# Tracing changes in a minibinder against a SpoU-type methyltransferase

The target was a tRNA/rRNA methyltransferase SpoU type domain-containing protein from Pseudomonadota.

Target sequence: MRGYFAIGSERISKAMNLGALMRTANAFGASFFFSIDAEHRLRAAYAADTSKTAGHIPYYQYDTIDEMQLPRGCQLVGVELTDDAVMLPTFRHPVQAAYILGPERGSLSPETIARCDHVVKIPTKFCINLSLAGAMVMYDRHLALGAYAPRPIMPGGVPGDGKLPG

Starting binder: DEEEDFDAILYIIFAEDFSKEDLKQLKQIVEEYKKFLKEFSTSDDPSREPVRYIKRFVRHFERVLKKYGFDDEKIKFPLD

Predicted structure:
Amino acid sequence: MRGYFAIGSERISKAMNLGALMRTANAFGASFFFSIDAEHRLRAAYAADTSKTAGHIPYYQYDTIDEMQLPRGCQLVGVELTDDAVMLPTFRHPVQAAYILGPERGSLSPETIARCDHVVKIPTKFCINLSLAGAMVMYDRHLALGAYAPRPIMPGGVPGDGKLPG
Amino acid sequence: DEEEDFDAILYIIFAEDFSKEDLKQLKQIVEEYKKFLKEFSTSDDPSREPVRYIKRFVRHFERVLKKYGFDDEKIKFPLD
Repeated sequence: MRGYFAIGSERISKAMNLGALMRTANAFGASFFFSIDAEHRLRAAYAADTSKTAGHIPYYQYDTIDEMQLPRGCQLVGVELTDDAVMLPTFRHPVQAAYILGPERGSLSPETIARCDHVVKIPTKFCINLSLAGAMVMYDRHLALGAYAPRPIMPGGVPGDGKLPG
Repeated sequence: DEEEDFDAILYIIFAEDFSKEDLKQLKQIVEEYKKFLKEFSTSDDPSREPVRYIKRFVRHFERVLKKYGFDDEKIKFPLD
């Protein structure tokens, strides 16, 4: 795998959800974590949970979706239950992707959806808890792009090059 | 091996960050995926790759549900 991914949320409001998402993102090898318009108390308390895990991933906070800057070539993937959303199990994940989840209550803002290059849905008829939805999206990417590769999940020790014969 | 790596990651995150209410939702999601899989696999749909991914999704998360048993707790996540 030569890509990367990031995950984040718009208007996340509960520290438990933020912590669960960050730990899950770290476990699946996310390159960074982000938030848009996170609740005030959460902005102040962010570092406590992530500073206690092995390996910190960068966390970027933005006040609005317009302020978010993604690396060149990174595609934004919204997770929502819109009618035109692609069903997650059939989705072809971009090699460089940032996934954005909605808040615990409500939906991604129209501005955020308009910026998404893709919108996917978990094929259910009910709203899924934020951290669980995040785990499922990251797991699906992992199935599609990661663990089906000839190599296990990257442990961080990928050799330089020229050693990957079959 | 790859299956054990998947199980280890899922068991860790579901042991630490997810409640029984989340496991109830997971059970419902797995049931929705099974319904989706059945409808998908009874058609002459050439998109068989999603069927394989959906089957693996269901299998892996059924093992999580079994291990942490929302309705039938068989094994707590004991480490060694």

All structures and binding changes here were predicted computationally, not measured.

## Step 1

The binder changed from F to W at position 6 and D to S at position 22. In helix 1, F6 had rested against target Y139, H142, L143 and A147; in helix 2, D22 had hydrogen-bonded to target N129.

This variant was predicted to bind more loosely, so the starting design remained the template. W6 reached target F28 and P152 and hydrogen-bonded to H142, but left Y139, L143 and A147, while S22 lost the hydrogen bond. Either loss could have been responsible.

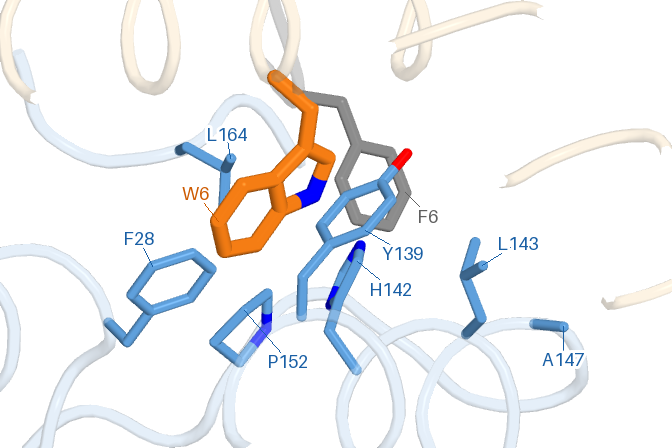
F to W at binder position 6, with the old side chain gray, the new one orange, and target residues including F28, Y139 and H142 blue. The close-ups each come from a single predicted structure, whose polar contacts are dashed; the description keeps to bonds found in a majority of the models.

## Step 2

Next came D to E at position 22, the partner of target N129, and I to V at position 29, which had touched target T124, F126, I128, L132 and M136.

All told, modelled binding was weaker. E22 kept the hydrogen bond, but V29 lost target F126 and L132, and binder Q25 let go of target F126 and C127. Thinner packing along helix 2 may have mattered in this combination.

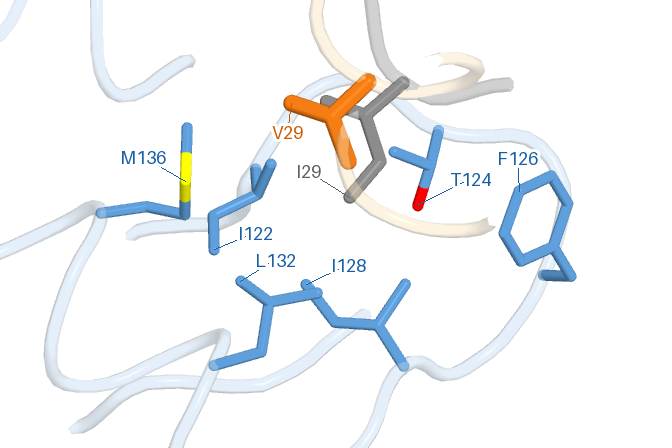
I to V at binder position 29, among target T124, F126, I128, L132 and M136.

## Step 3

This step paired D to P at position 17 with H to R at position 60. Binder D17, in a loop, had formed a salt bridge with target R23; H60, in helix 3, had packed against and hydrogen-bonded to target Y139.

When the pair was modelled, the complex was greatly destabilized, and no reliable pose emerged. Proline cannot form that salt bridge, and arginine may have fitted poorly against the tyrosine, but the effects could not be separated.

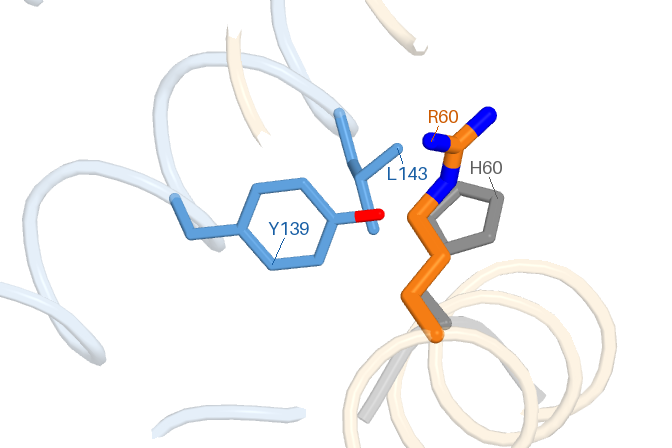
H to R at binder position 60, beside target Y139 and L143.

## Step 4

The changes were E to V at position 2, which had no lasting target contact, and F to I at position 61, which had leaned on target Y139.

The binder was predicted to hold far more loosely and could not be placed with confidence. Since only F61 had a steady contact, exchanging its ring for a β-branched side chain seemed the likelier cause.

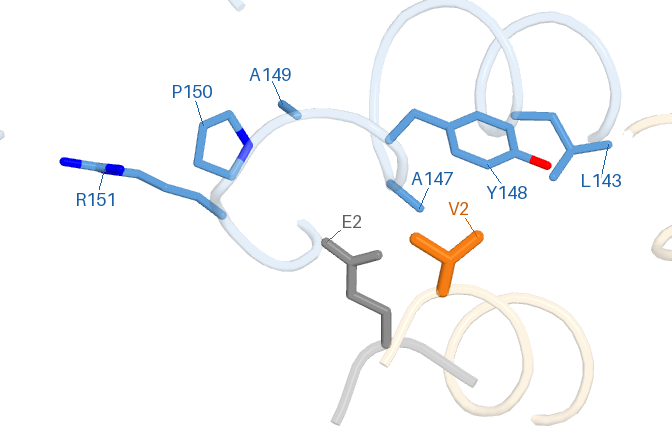
E to V at binder position 2, overlaid on the template's pose near target A147, Y148 and A149.

## Step 5

Here I to M at position 13 accompanied L to I at position 26. Binder I13 had touched target T24, while L26 had only grazed target L132 and M136.

Overall, predicted binding weakened. M13 added target F28 and I26 settled against target L132, although binder Q25 lost its hydrogen bond to the backbone of target C127. These mixed shifts did not clearly explain the decline.

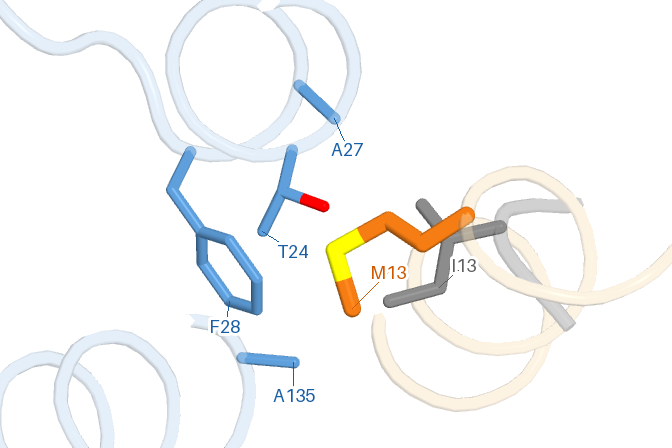
I to M at binder position 13, with target T24, A27 and F28.

## Step 6

Four changes came together: F to V at position 6, D to E at position 22, P to L at position 50 and Y to R at position 53. F6 had covered the patch around target H142, and D22 had bonded to target N129. In helix 3, P50 had touched target T90, and Y53 had lain on target L143, A144 and Y148.

The modelled complex was stabilized, and this variant became the template. R53 formed a salt bridge with target D140 and hydrogen bonds to the backbone of target L88, P89 and F91. V6 retained target Y139 and H142, while E22 and L50 touched the same partners as their predecessors. Arginine, whose guanidinium group suits a carboxylate flanked by backbone carbonyls, was a plausible contributor, though it was not tested alone.

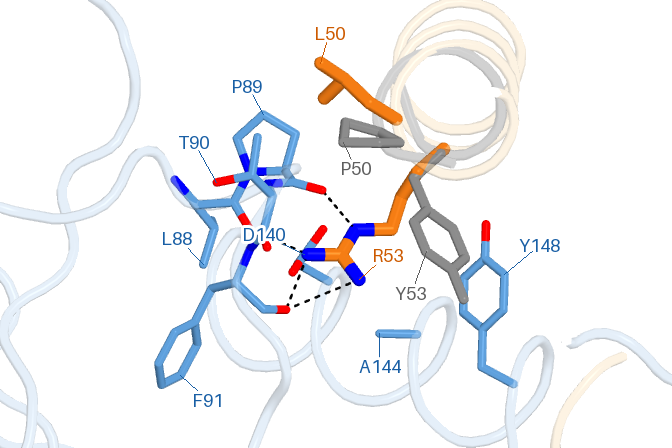
Y to R at binder position 53 and P to L at position 50, with target L88, P89, T90, F91 and D140.

## Step 7

The binder took V to W at position 6 and L to W at position 26. V6 had contacted target Y139 and H142; L26 had brushed target L132 and M136.

Much looser binding was predicted. W6 added target F28 as binder I9 lost it, and W26 pressed against target L132 and M136. The bulky rings may have crowded the way the helices sat on the target.

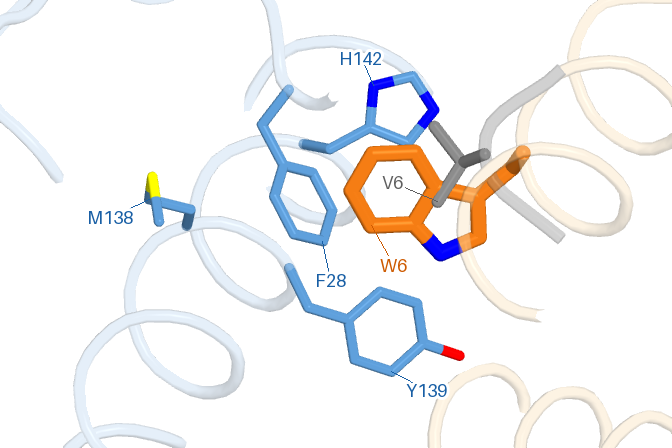
V to W at binder position 6, near target F28, Y139 and H142.

## Step 8

L to W at position 26, beside target L132 and M136, was now paired with E to D at position 2, which had skimmed target H142.

Taken together, the changes made computed binding much weaker. D2 had no stable contact, and W26 met target L132 while binder F14 lost it. Two large setbacks sharing W26 suggested that this position had little spare room.

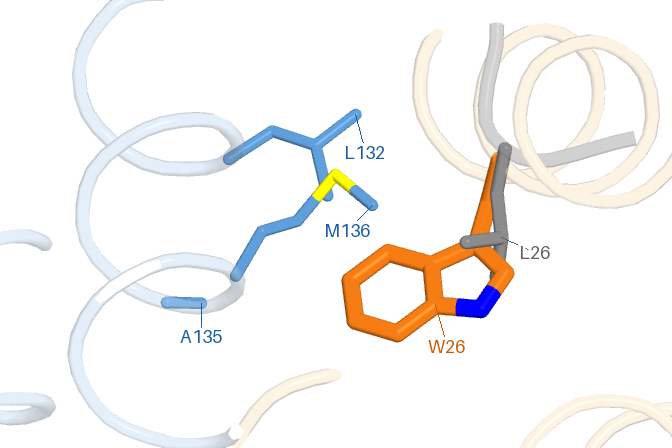
L to W at binder position 26, facing target L132, A135 and M136.

## Step 9

This step combined Q to F at position 25 with R to W at position 53. Q25 had touched target F126 and hydrogen-bonded to the N129 backbone; R53 had linked target D140 with the backbone around P89.

In the model, the complex was severely destabilized, leaving no trustworthy pose. Both changes replaced polar groups with rings unable to reproduce their bonds, which probably accounted for the loss.

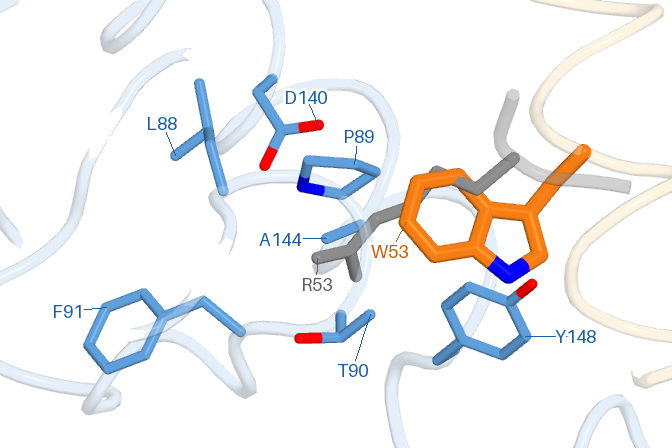
R to W at binder position 53, overlaid on the template's pose near target L88, P89, F91 and D140.

## Step 10

R to W at position 53 came again, with H to I at position 60. The old side chains had bonded to target D140 and Y139, respectively.

This binder was expected to bind far more loosely, and its placement was uncertain. The repeat strengthened the case for R53, although isoleucine also lacks the hydrogen-bonding ability of H60.

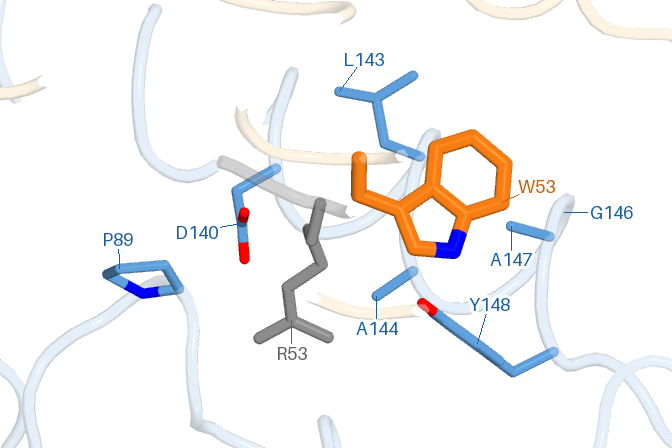
R to W at binder position 53, superposed on the template's pose beside target D140, L143 and A144.

## Step 11

The changes were I to A at position 13, which had rested on target T24 and F28, and F to D at position 40, which had no consistent target contact.

All told, predicted binding was much weaker. A13 kept only target T24, and D40 found no steady partner. Alanine probably left a hydrophobic gap, while aspartate may have unsettled helix 2.

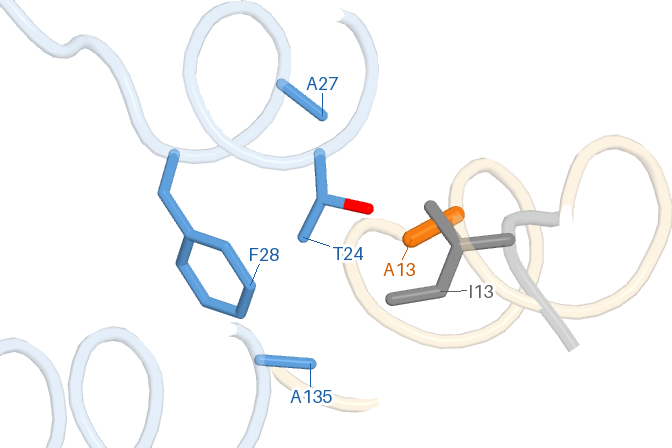
I to A at binder position 13, opposite target T24, A27 and F28.

## Step 12

L to V at position 10 was joined by L to K at position 26. Binder L10 had packed against target Y139, and L26 had lain at the edge of target L132 and M136.

When these were modelled, the complex was strongly destabilized, with no dependable pose to inspect. A charge beside that hydrophobic patch was probably costly, though the shorter valine could also have contributed.

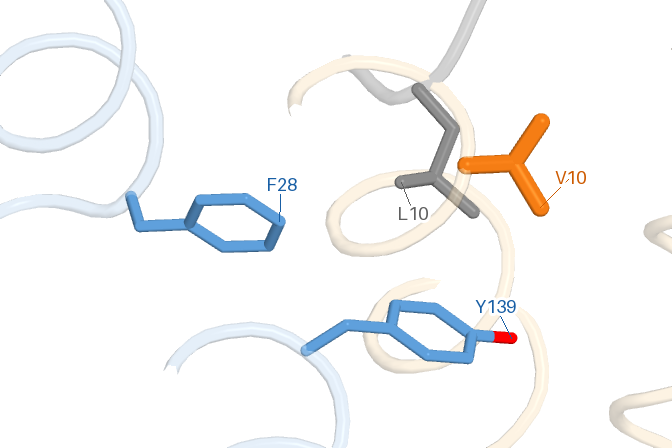
L to V at binder position 10, overlaid on the template's pose with target F28 and Y139.

## Step 13

This variant carried L to V at position 10, I to V at position 29, E to D at position 49 and R to Y at position 53. L10 had touched target Y139, I29 the patch around target I128, and R53 target D140 and nearby backbone; E49 had no regular partner.

The prediction was for far looser binding. V10 kept its contact, V29 retained only target T124 and I128, and D49 reached target P152. Y53 hydrogen-bonded to target D140 and R151, but the salt bridge and the bonds to target L88, P89 and F91 were gone. The new bonds apparently could not offset the combined losses.

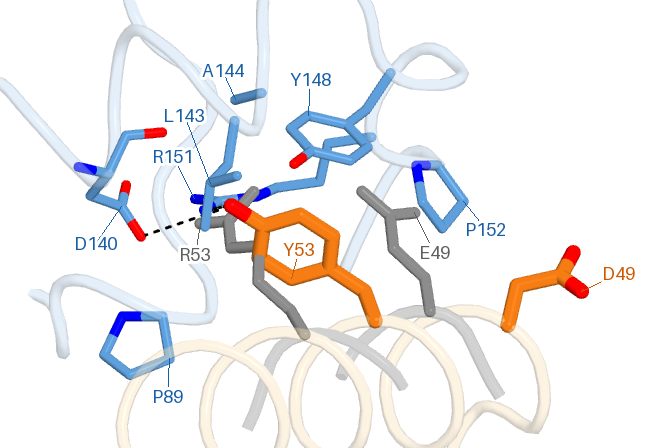
R to Y at binder position 53 and E to D at position 49, with target D140, R151 and P152.

## Step 14

Next were E to K at position 2, which had barely reached target H142, and Q to S at position 28, which had touched target F126.

On balance, computed binding was stronger, and both changes entered the template. K2 made no steady contact, and S28 still met target F126. Elsewhere, binder L26 gained target M136 and binder E32 gained target P123 and K125, while binder Q25 and I29 shed some packing. Helix 2 may have reseated, but the contacts offered no clear explanation.

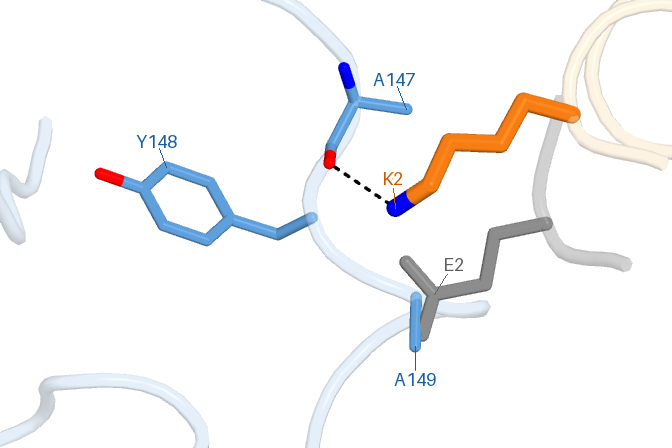
E to K at binder position 2, with the old binder laid onto the new pose near target A147, Y148 and A149.

## Step 15

I to V at position 29 was combined with F to M at position 61. In this template, I29 had contacted target I122, I128, L132 and M136, and F61 target M136 and Y139.

The modelled complex was stabilized, making this the template. V29 kept target I122 and I128, and M61 kept both partners. Binder F14 gained target M136, and binder F18 gained target A135. Because V29 had also appeared in two losing variants, its effect probably depended on context; flexible methionine may have helped the hydrophobic face settle.

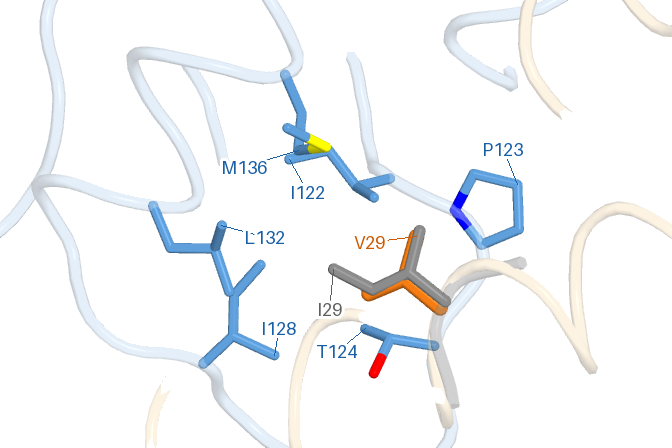
I to V at binder position 29, among target I122, I128, L132 and M136.

## Step 16

The changes were E to S at position 22, Q to G at position 25, V to E at position 29 and L to M at position 50. E22 and Q25 had engaged target N129, V29 target I122 and I128, and L50 target T90.

Far looser binding was predicted, without a reliable pose, and the template stood. Glutamate against two isoleucines was a likely liability, as was glycine, which removed a hydrogen-bonding side chain and tends to weaken helices.

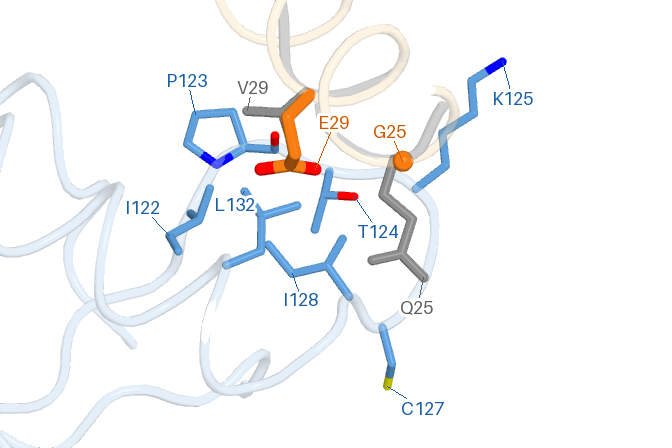
V to E at binder position 29 and Q to G at position 25, overlaid on the template's pose near target I122, C127 and I128.

## What the target wanted

The best design came from step 15, retained the changes from steps 6 and 14, and was predicted to bind far better than the start.

Final binder: DKEEDVDAILYIIFAEDFSKEELKQLKSVVEEYKKFLKEFSTSDDPSRELVRRIKRFVRHMERVLKKYGFDDEKIKFPLD

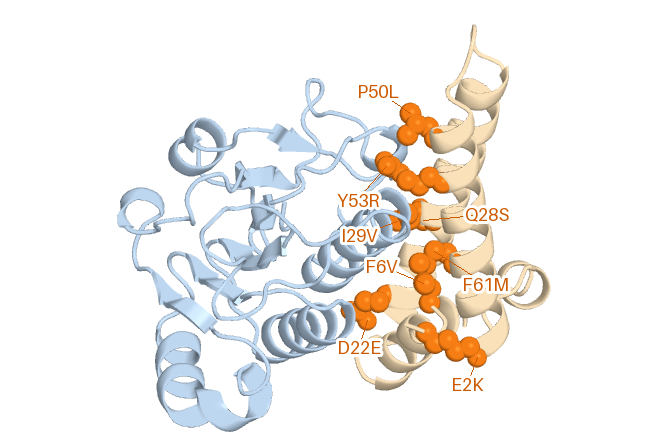
The whole final complex, with the target pale blue, the binder pale orange and side chains that differ from the start as orange spheres.

The predictions favored a broad hydrophobic face. Binder V6, L10, F57 and M61 surrounded target Y139; binder I9 and I13 covered target F28; and binder F14, F18 and L26 met the patch around target L132 and M136. Binder V29 lay against target I122 and I128, while binder Y33, F36, L50 and I54 covered target P89 and T90.

They also favored specific polar partners, most clearly arginine at binder position 53 for target D140 and the nearby backbone. Binder D17 paired with target R23, binder Q25 with the backbone of target N129, and binder H60 with target Y139.

Since changes always came in groups, lessons about single positions remained inferences. With that caution, the predictions favored keeping those polar partners and avoiding tryptophan at binder positions 6 and 26, aromatics at 53, charges at 26 and 29, and a very small side chain at 13.